Computed substitution series for an antibody Fv against a phage tail tube assembly chaperone

The target is a phage tail tube assembly chaperone from Limosilactobacillus, with the sequence: MEIYVKLFDKKFNVNVTNKVFRETMLAQKAFAEMNNTAGKSDAEIFDTSIAANKQAVNYLKDTLKLTKKQTDALDNMDFDETMSTANYVCYRAMGMSDEQIEAEKEKVAEDPKK

The starting antibody, heavy and light variable domains, each numbered sequentially from its first residue, is: VH: QVKLVQSGAEVKKPGASVKVSCKASGYTFTKHSMAWVRQAPGQGLEWIGEIYPKNQTTNYAQKFQGRATMTADTSTSTVYMELSSLRSEDTAVYYCARLPTLRDYEMVWGQGTTVTVSS VL: DIQMTQSPSSLSASVGDRVTITCQASQDIVDRLNWYQQKPGKAPKLLIYYADFLQSGVPSRFSGSGSGTDYTFTISSLQPEDIATYYCQQFLLKLYTFGGGTKVEIK

This is the structural model for those sequences.
Amino acid sequence: MEIYVKLFDKKFNVNVTNKVFRETMLAQKAFAEMNNTAGKSDAEIFDTSIAANKQAVNYLKDTLKLTKKQTDALDNMDFDETMSTANYVCYRAMGMSDEQIEAEKEKVAEDPKK
Amino acid sequence: QVKLVQSGAEVKKPGASVKVSCKASGYTFTKHSMAWVRQAPGQGLEWIGEIYPKNQTTNYAQKFQGRATMTADTSTSTVYMELSSLRSEDTAVYYCARLPTLRDYEMVWGQGTTVTVSS
Amino acid sequence: DIQMTQSPSSLSASVGDRVTITCQASQDIVDRLNWYQQKPGKAPKLLIYYADFLQSGVPSRFSGSGSGTDYTFTISSLQPEDIATYYCQQFLLKLYTFGGGTKVEIK
């Protein structure tokens, strides 16, 4: 499939192999833990955010087959934009359309828990 | 403070029907599916089915197709599960449970409703 | 449907023992596995989610591990209050199926 990634202003061709599917599911697991802040100390929240960011960067690198230049550029990119981009690529790899992703974002915005 | 409160215990004869309610609070009712799970005495957990309250979409385990009917009332934030043609093996504790979403992984359980089917 | 094979079906152990329970899924469930504790007359209580994340308020003696089709639940030092039946549950595909349960007793 072809995915436009605003972070790089570029289209990427992504083959959703069994490996990409597995990596997508494991990235989503890491993002779920980062988003689960109930009962965690500030140190725990920070540690899980670092781990989730590392997962997001590795996921984008592997799934989009980023060049070394593009990979190095991620170190200088915004944390929230990087996480949002990784999540967007996850949803596209799961077979969601842009319309479906936007509808899912509206559901989350209506839930005060997130 | 997500909370699921179920209706009280029921005693039924074989061939009758039972309808159990589950009132939800503490979250957006239409954003989570609600499942029904039962447990016979001394037995494991058995999945009955689920309902998505926003559009009333249901999915029943094959064993319960044709006997179980789930409905949701969004005005009262209440899910109902009706089981018909009761048999003695339907004697169990029936639980409602709020299913996780992509962002909210926690499955939250009601307190359980004991249904006894005796001849 | 995804089949969950949980073992053992029961076990007895002494206070302080390490207890290990396993679940095997009929296909790769990609860490979409929860572990529950159930005491008599009570609803199941979530202990571990996503195979290895500890639920808030759950003692650290409980842990989960594994990947793919093979998952393990561990109590590092069994306490008297850990007498319960334990269940795994997959949440990759509907219907979210449970393992058969493991009844844990104190010798």

The structures, contacts and binding outcomes below all come from computation, presumably as reasonable guesses by a structure prediction model, and none is a laboratory measurement.

1. Annotation for the binder: glutamate in place of heavy Tyr52 (CDR-H2), glutamate in place of light Asp28 and phenylalanine in place of light Arg32 (both CDR-L1) make it bind the target worse, by prediction. The running best, here the starting design, stands. In it, Tyr52 only grazes target Lys107, Asp28 forms a salt bridge with target Arg22, and the Arg32 side chain hydrogen-bonds to the backbone of target Met25 while packing against that residue. The variant's own contacts are not placed reliably. Phenylalanine has no polar group to replace the Arg32 hydrogen bond, which may contribute.

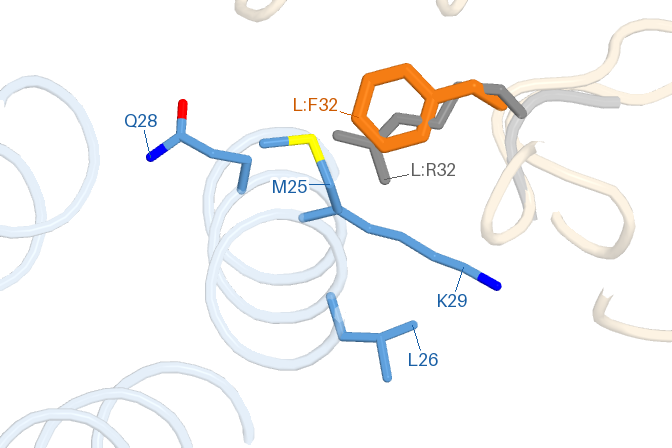
Phenylalanine (orange) in place of light Arg32 (gray), with target Met25, Leu26, Gln28 and Lys29 in blue. The close-ups each come from a single predicted structure, whose polar contacts are dashed; the description keeps to bonds found in a majority of the models.

2. If tryptophan in place of heavy Tyr105 (CDR-H3) and histidine in place of light Tyr50 (CDR-L2) are introduced, the predicted verdict for binding is a large impairment, and neither is kept. Tyr105 hydrogen-bonds to and packs against target Asn36. Tyr50 rests on target Lys29 and Ala32, and its backbone hydrogen-bonds to Lys29. No dependable new contacts are modelled. Tryptophan is bulkier than tyrosine and lacks its hydroxyl, so it may not reproduce the Asn36 contact.

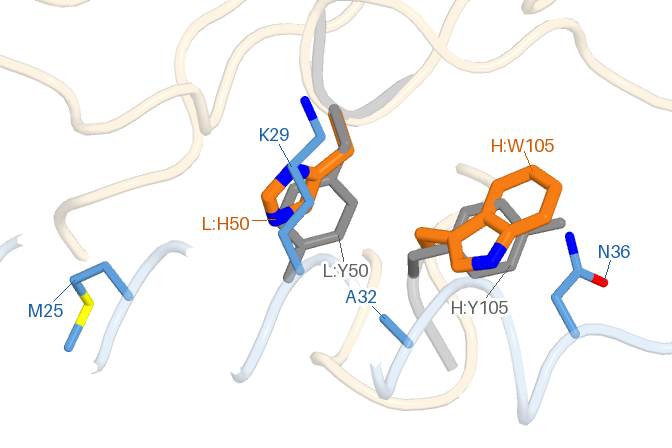
Histidine in place of light Tyr50 and tryptophan in place of heavy Tyr105, laid onto the earlier pose, with target Met25, Lys29, Ala32 and Asn36.

3. If the binder is given arginine in place of heavy Lys31 (CDR-H1), glutamate in place of heavy Leu102 (CDR-H3) and asparagine in place of light Tyr49 (framework), it will likely bind the target far worse. The running best is unchanged. Lys31 packs on target Lys107 and Glu110 and pairs with Glu110; Leu102 packs on target Tyr91 and Glu104; Tyr49 hydrogen-bonds to target Glu33 and Asn36. The new arrangement is uncertain, but a negative charge at position 102 would probably sit poorly near Glu104.

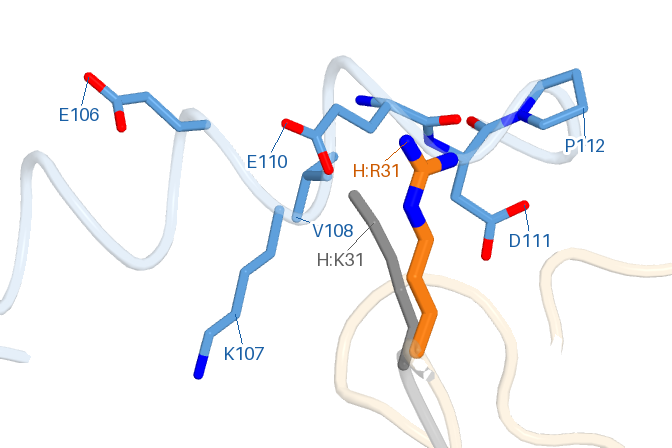
Arginine in place of heavy Lys31, laid onto the earlier pose, with target Glu106, Lys107, Val108, Glu110, Asp111 and Pro112.

4. Summary for phenylalanine in place of light Tyr49 and glutamate in place of light Tyr50: a severe setback, as predicted, with neither carried forward. Tyr49 supplies hydrogen bonds to target Glu33 and Asn36, and phenylalanine, without the hydroxyl, presumably cannot. Tyr50 covers target Lys29 and Ala32. A glutamate there has a charge opposite to that of Lys29, yet the variant has no trustworthy modelled interface to show whether the two meet.

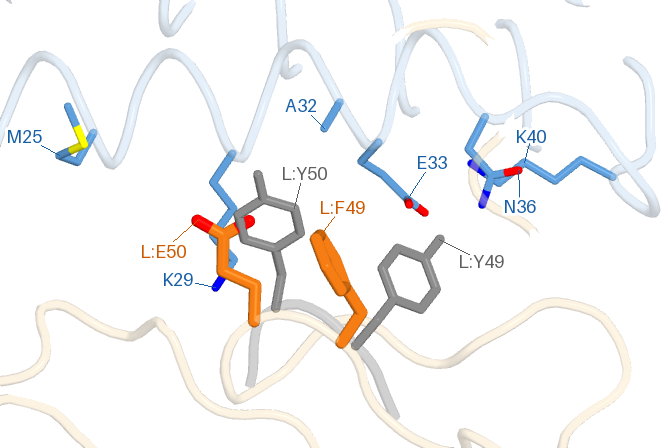
Glutamate in place of light Tyr50 and phenylalanine in place of light Tyr49, laid onto the earlier pose, with target Met25, Lys29, Ala32, Glu33, Asn36 and Lys40.

5. The outcome of tryptophan in place of heavy Asp104 (CDR-H3), threonine in place of light Asp28 and leucine in place of light Arg32 is a large predicted loss of binding to the target. All three are dropped. Asp104 forms a salt bridge with target Lys113, although it also lies near the like-charged Asp111. Asp28 pairs with target Arg22, and Arg32 hydrogen-bonds to the Met25 backbone. The replacements are uncharged, so they probably forfeit both salt bridges; their actual positions remain unclear.

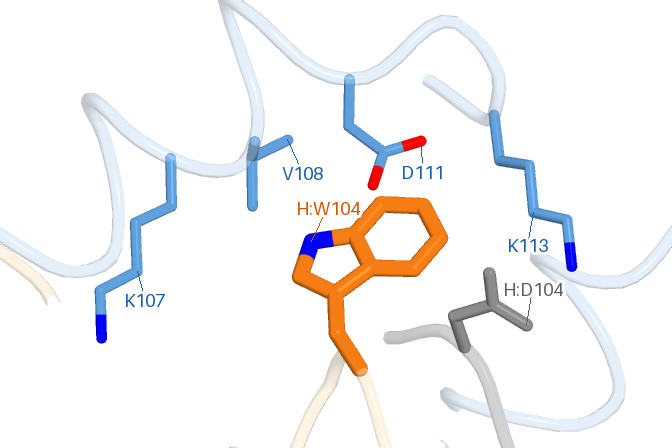
Tryptophan in place of heavy Asp104, with target Lys107, Val108, Asp111 and Lys113.

6. With valine in place of heavy Thr28 (CDR-H1), lysine in place of heavy Arg103 (CDR-H3) and methionine in place of light Tyr50, the variant is predicted to associate with the target much less readily than the running best, which stays as it is. Thr28 merely brushes target Glu110, Asp111 and Pro112, Arg103 packs on target Val108, and Tyr50 covers Lys29 and Ala32. The model does not settle the new contacts. Methionine lacks an aromatic ring, which may weaken the cover over Lys29.

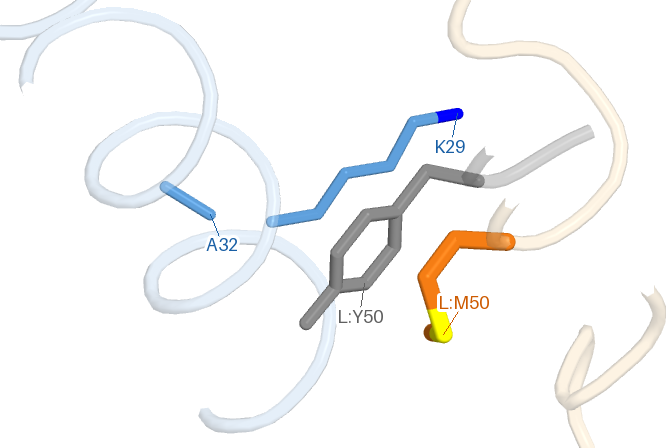
Methionine in place of light Tyr50, laid onto the earlier pose, with target Lys29 and Ala32.

7. Annotation for the binder: threonine in place of heavy Tyr27 (CDR-H1), tryptophan in place of light Arg32 and tyrosine in place of light Ser56 (CDR-L2) make it bind the target better, by prediction. All three enter the running best. Position 27 has no steady target contact before or after. Trp32 keeps the side-chain hydrogen bond to the Met25 backbone and the packing on Met25, and adds target Gln28. Tyr56 packs on target Ala38 and Gly39, which Ser56 only skims, and light Leu92 now reaches Met25. The larger aromatic side chains plausibly help, though their separate shares are unknown.

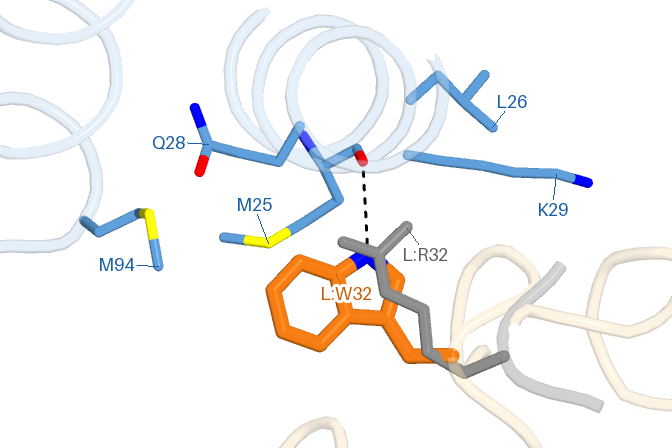
Tryptophan in place of light Arg32, with target Met25, Leu26, Gln28, Lys29 and Met94.

8. If valine in place of light Asp31 (CDR-L1) and lysine in place of light Tyr49 are introduced, the predicted verdict for binding is a large impairment, and both are discarded. Asp31 packs on target Leu26 and Lys29 and forms a salt bridge with Lys29; Tyr49 hydrogen-bonds to Glu33 and Asn36. Uncharged valine cannot make that salt bridge, a likely part of the loss. The replacement contacts are not resolved.

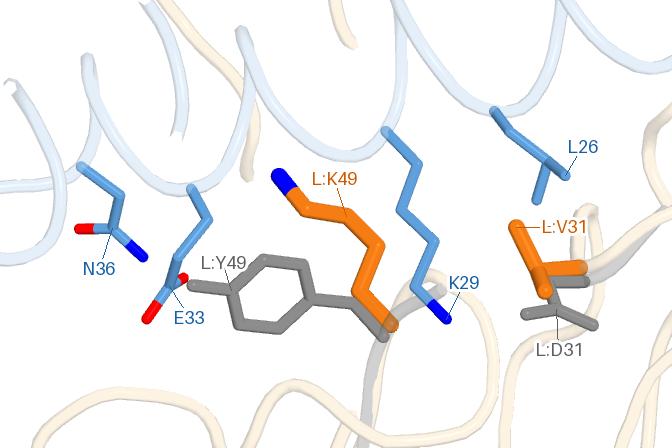
Valine in place of light Asp31 and lysine in place of light Tyr49, laid onto the earlier pose, with target Leu26, Lys29, Glu33 and Asn36.

9. If the binder is given phenylalanine in place of heavy Lys54 (CDR-H2), lysine in place of heavy Glu106 (CDR-H3) and isoleucine in place of light Tyr50, it will likely bind the target far worse. The running best holds. Neither Lys54 nor Glu106 has a steady target contact, whereas Tyr50 covers Lys29 and Ala32. Isoleucine is smaller and not aromatic, so it may cover them less well, but the modelled pose is too uncertain to confirm this.

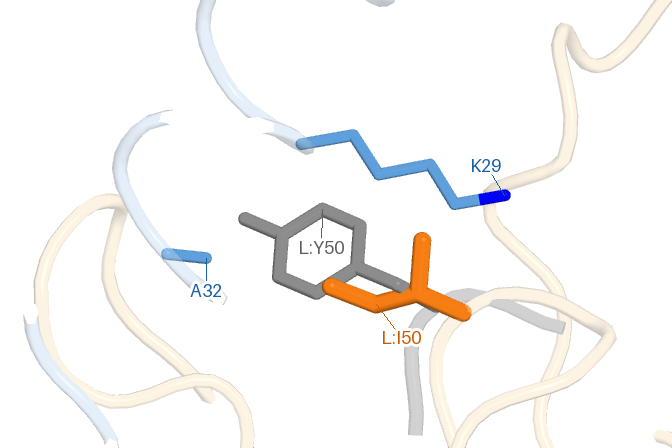
Isoleucine in place of light Tyr50, with target Lys29 and Ala32.

10. Summary for tryptophan in place of heavy Leu102, threonine in place of light Tyr49 and tryptophan in place of light Phe53 (CDR-L2): a predicted setback, and none is retained. The pose shifts. Trp102 leaves target Tyr91 and Glu104 for Asn35 and Val108, and Trp53 trades Lys29 for Ala32 while keeping Glu33. Heavy Ser33 gains a hydrogen bond to target Lys107. Thr49, however, has no steady contact, and its smaller side chain may be unable to replace tyrosine's hydrogen bonds to Glu33 and Asn36.

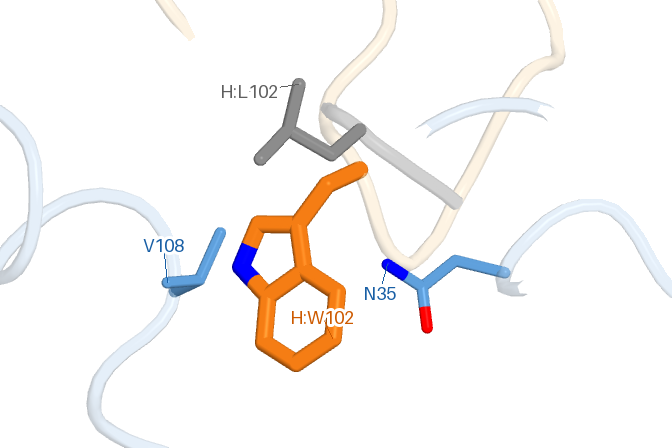
Tryptophan in place of heavy Leu102, with the old binder laid onto the new pose, and target Asn35 and Val108.

11. The outcome of glutamine in place of heavy Lys31, aspartate in place of heavy Glu106 and serine in place of light Phe53 is a large predicted loss of binding to the target. The running best remains. Lys31 packs on Lys107 and pairs with Glu110, Glu106 has no steady contact, and Phe53 packs on Lys29 and Glu33. Glutamine is neutral, so the salt bridge with Glu110 is presumably lost, though the variant's interface is not modelled with confidence.

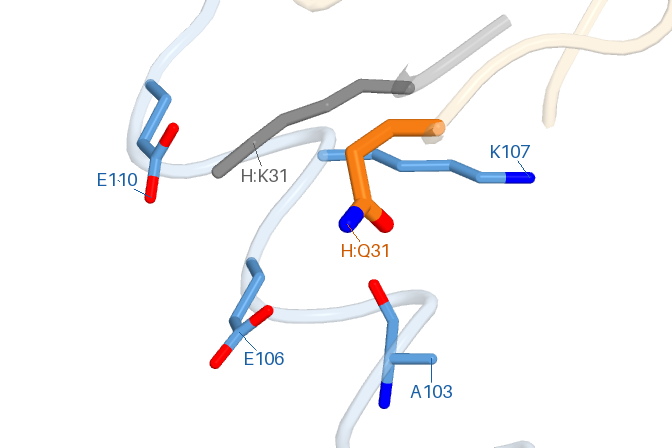
Glutamine in place of heavy Lys31, laid onto the earlier pose, with target Ala103, Glu106, Lys107 and Glu110.

12. With glutamine in place of heavy Leu102 and leucine in place of light Phe53, the variant is predicted to associate with the target more readily than the running best, and both substitutions are adopted. Gln102 gives up Tyr91 and Glu104, hydrogen-bonds to target Gln28 and packs on Val108. Leu53 still packs on Lys29 and Glu33. Heavy Lys54 gains a salt bridge with target Glu106, while light Tyr49 exchanges its Glu33 hydrogen bond for packing on Asn36. Glutamine's polar side chain may suit this site better than leucine's, but the pair is untested separately.

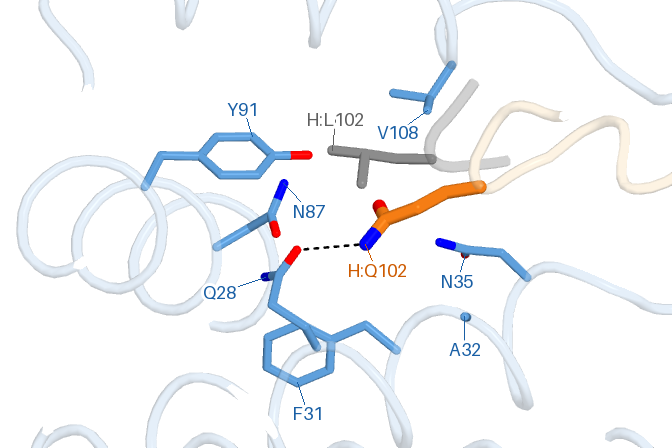
Glutamine in place of heavy Leu102, with target Gln28, Phe31, Ala32, Asn35, Asn87, Tyr91 and Val108.

13. Annotation for the binder: aspartate in place of heavy Ser33 (CDR-H1), proline in place of heavy Thr101 (CDR-H3) and phenylalanine in place of light Leu93 (CDR-L3) make it bind the target better, by prediction. All three are carried forward. Their direct contacts do not explain this: Asp33 loses the hydrogen bond to Lys107, Pro101 packs on Lys107 as threonine does, and Phe93 only just meets target Phe21. The pose shifts, however. Heavy Thr28 now hydrogen-bonds to and packs on Glu110, and Lys31 pairs with Glu106, while Lys54 loses its salt bridge there.

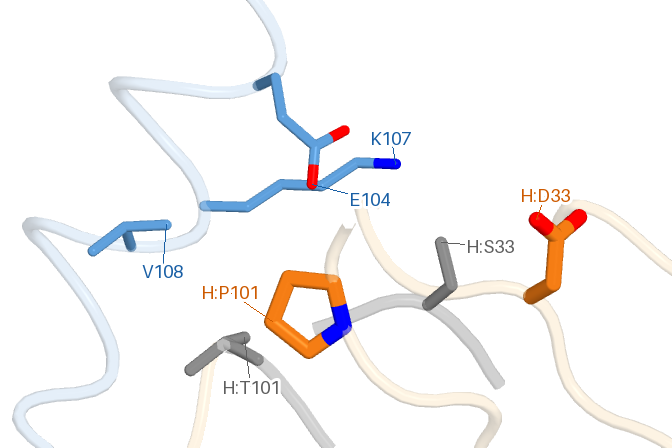
Proline in place of heavy Thr101 and aspartate in place of heavy Ser33, with target Glu104, Lys107 and Val108.

14. If leucine in place of heavy Arg103 and glycine in place of light Asp52 (CDR-L2) are introduced, the predicted verdict for binding is impairment, and neither is kept. Leu103 packs on Tyr91, where Arg103 makes only loose contact. Asp52 pairs with Lys29, and glycine, having no side chain, cannot; this may outweigh the gain. The Asp104 salt bridge with Lys113 and the light Gln55 hydrogen bond to Asn36 also disappear.

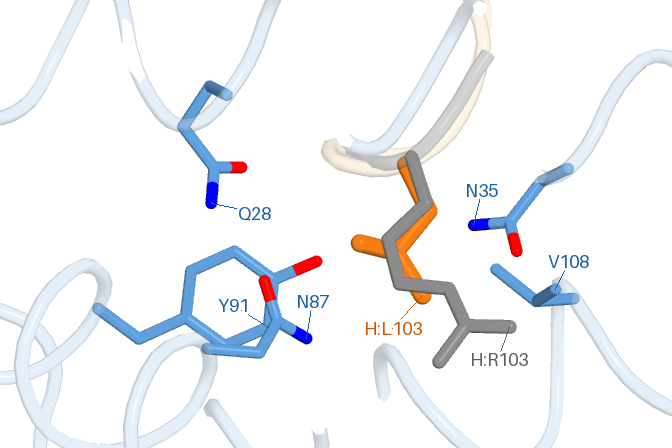
Leucine in place of heavy Arg103, with target Gln28, Asn35, Asn87, Tyr91 and Val108.

15. If the binder is given serine in place of light Val30 (CDR-L1), alanine in place of light Tyr49 and tryptophan in place of light Tyr50, it will likely bind the target far worse. The running best is untouched. Ser30 keeps Met25 but loses Arg22 and Leu26, and Ala49 loses Asn36 altogether. Trp50 retains the contacts of tyrosine and adds Gln28, so its own contacts do not account for the drop. The smaller side chains at 30 and 49 are the likelier cause.

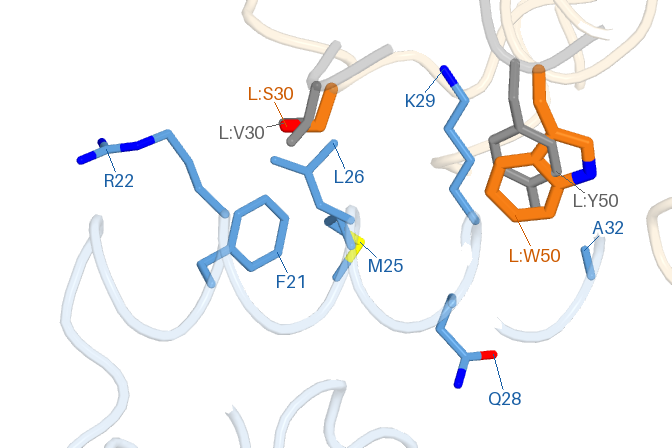
Tryptophan in place of light Tyr50 and serine in place of light Val30, with target Phe21, Arg22, Met25, Leu26, Gln28, Lys29 and Ala32.

16. Summary for glutamate in place of heavy Gln102 and serine in place of light Asp31: a predicted setback, with neither adopted. Gln102 packs on Tyr91, Met96 and Glu104, and its backbone hydrogen-bonds to Glu104. Glu102 keeps that backbone bond but puts a like charge close to Glu104. Ser31 barely meets Leu26 and Lys29 and has no salt bridge. Poorer charge matching at both sites is a plausible reason.

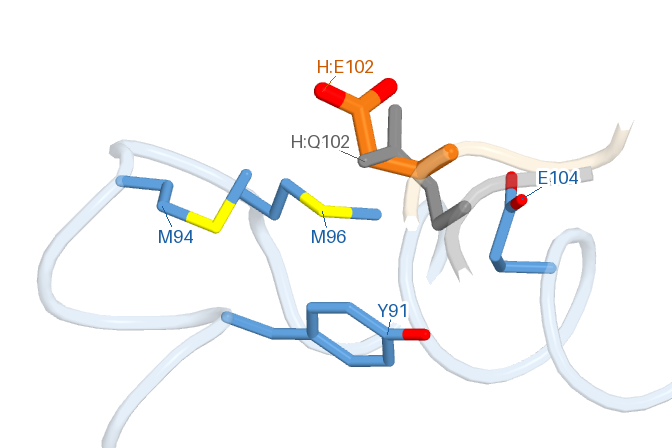
Glutamate in place of heavy Gln102, with target Tyr91, Met94, Met96 and Glu104.

The overall best is the design reached in paragraph 13, which carries the eight substitutions adopted in paragraphs 7, 12 and 13. It is predicted to bind far better than the starting antibody. Its sequence is: VH: QVKLVQSGAEVKKPGASVKVSCKASGTTFTKHDMAWVRQAPGQGLEWIGEIYPKNQTTNYAQKFQGRATMTADTSTSTVYMELSSLRSEDTAVYYCARLPPQRDYEMVWGQGTTVTVSS VL: DIQMTQSPSSLSASVGDRVTITCQASQDIVDWLNWYQQKPGKAPKLLIYYADLLQYGVPSRFSGSGSGTDYTFTISSLQPEDIATYYCQQFLFKLYTFGGGTKVEIK

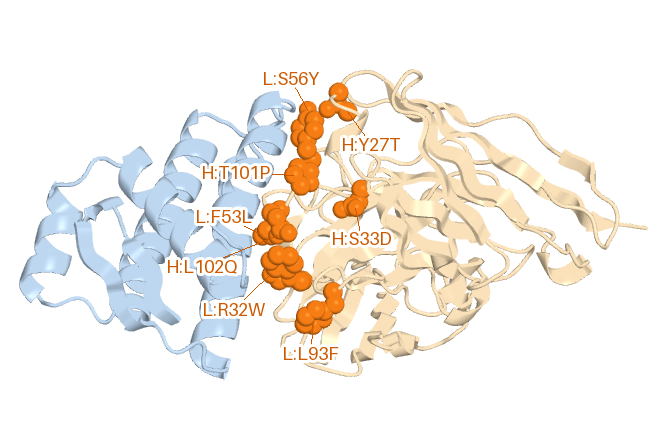
The whole final complex, target pale blue and binder pale orange, with side chains that differ from the start as orange spheres.

For this target, the predictions favor a light chain that surrounds the helix around Met25 and Lys29. Position 32 favors a large side chain that can hydrogen-bond to the Met25 backbone, as tryptophan does; phenylalanine and leucine appear only in losing combinations. Aspartates at 31 and 52 suit Lys29, and their uncharged replacements all accompany losses. Tyrosine is the safest choice at 49 and 50, since every alternative tried there falls in a losing variant, even a tryptophan at 50 that keeps its contacts. Position 53 accepts phenylalanine or leucine, and tyrosine at 56 adds packing on Ala38 and Gly39.

On the heavy chain, Lys31 suits the acidic Glu106 and Glu110, and neither arginine nor glutamine fares well in its place. Asp104 pairs with Lys113, and Tyr105 meets Asn36. Position 102 favors neutral, polar glutamine; glutamate, close to Glu104, loses in both variants that carry it. What to avoid, then, is negative charge beside Glu104, neutral side chains where a lysine needs a partner, and small ones in place of Tyr49. Because every variant combines substitutions, these remain computed tendencies rather than proven effects of single residues.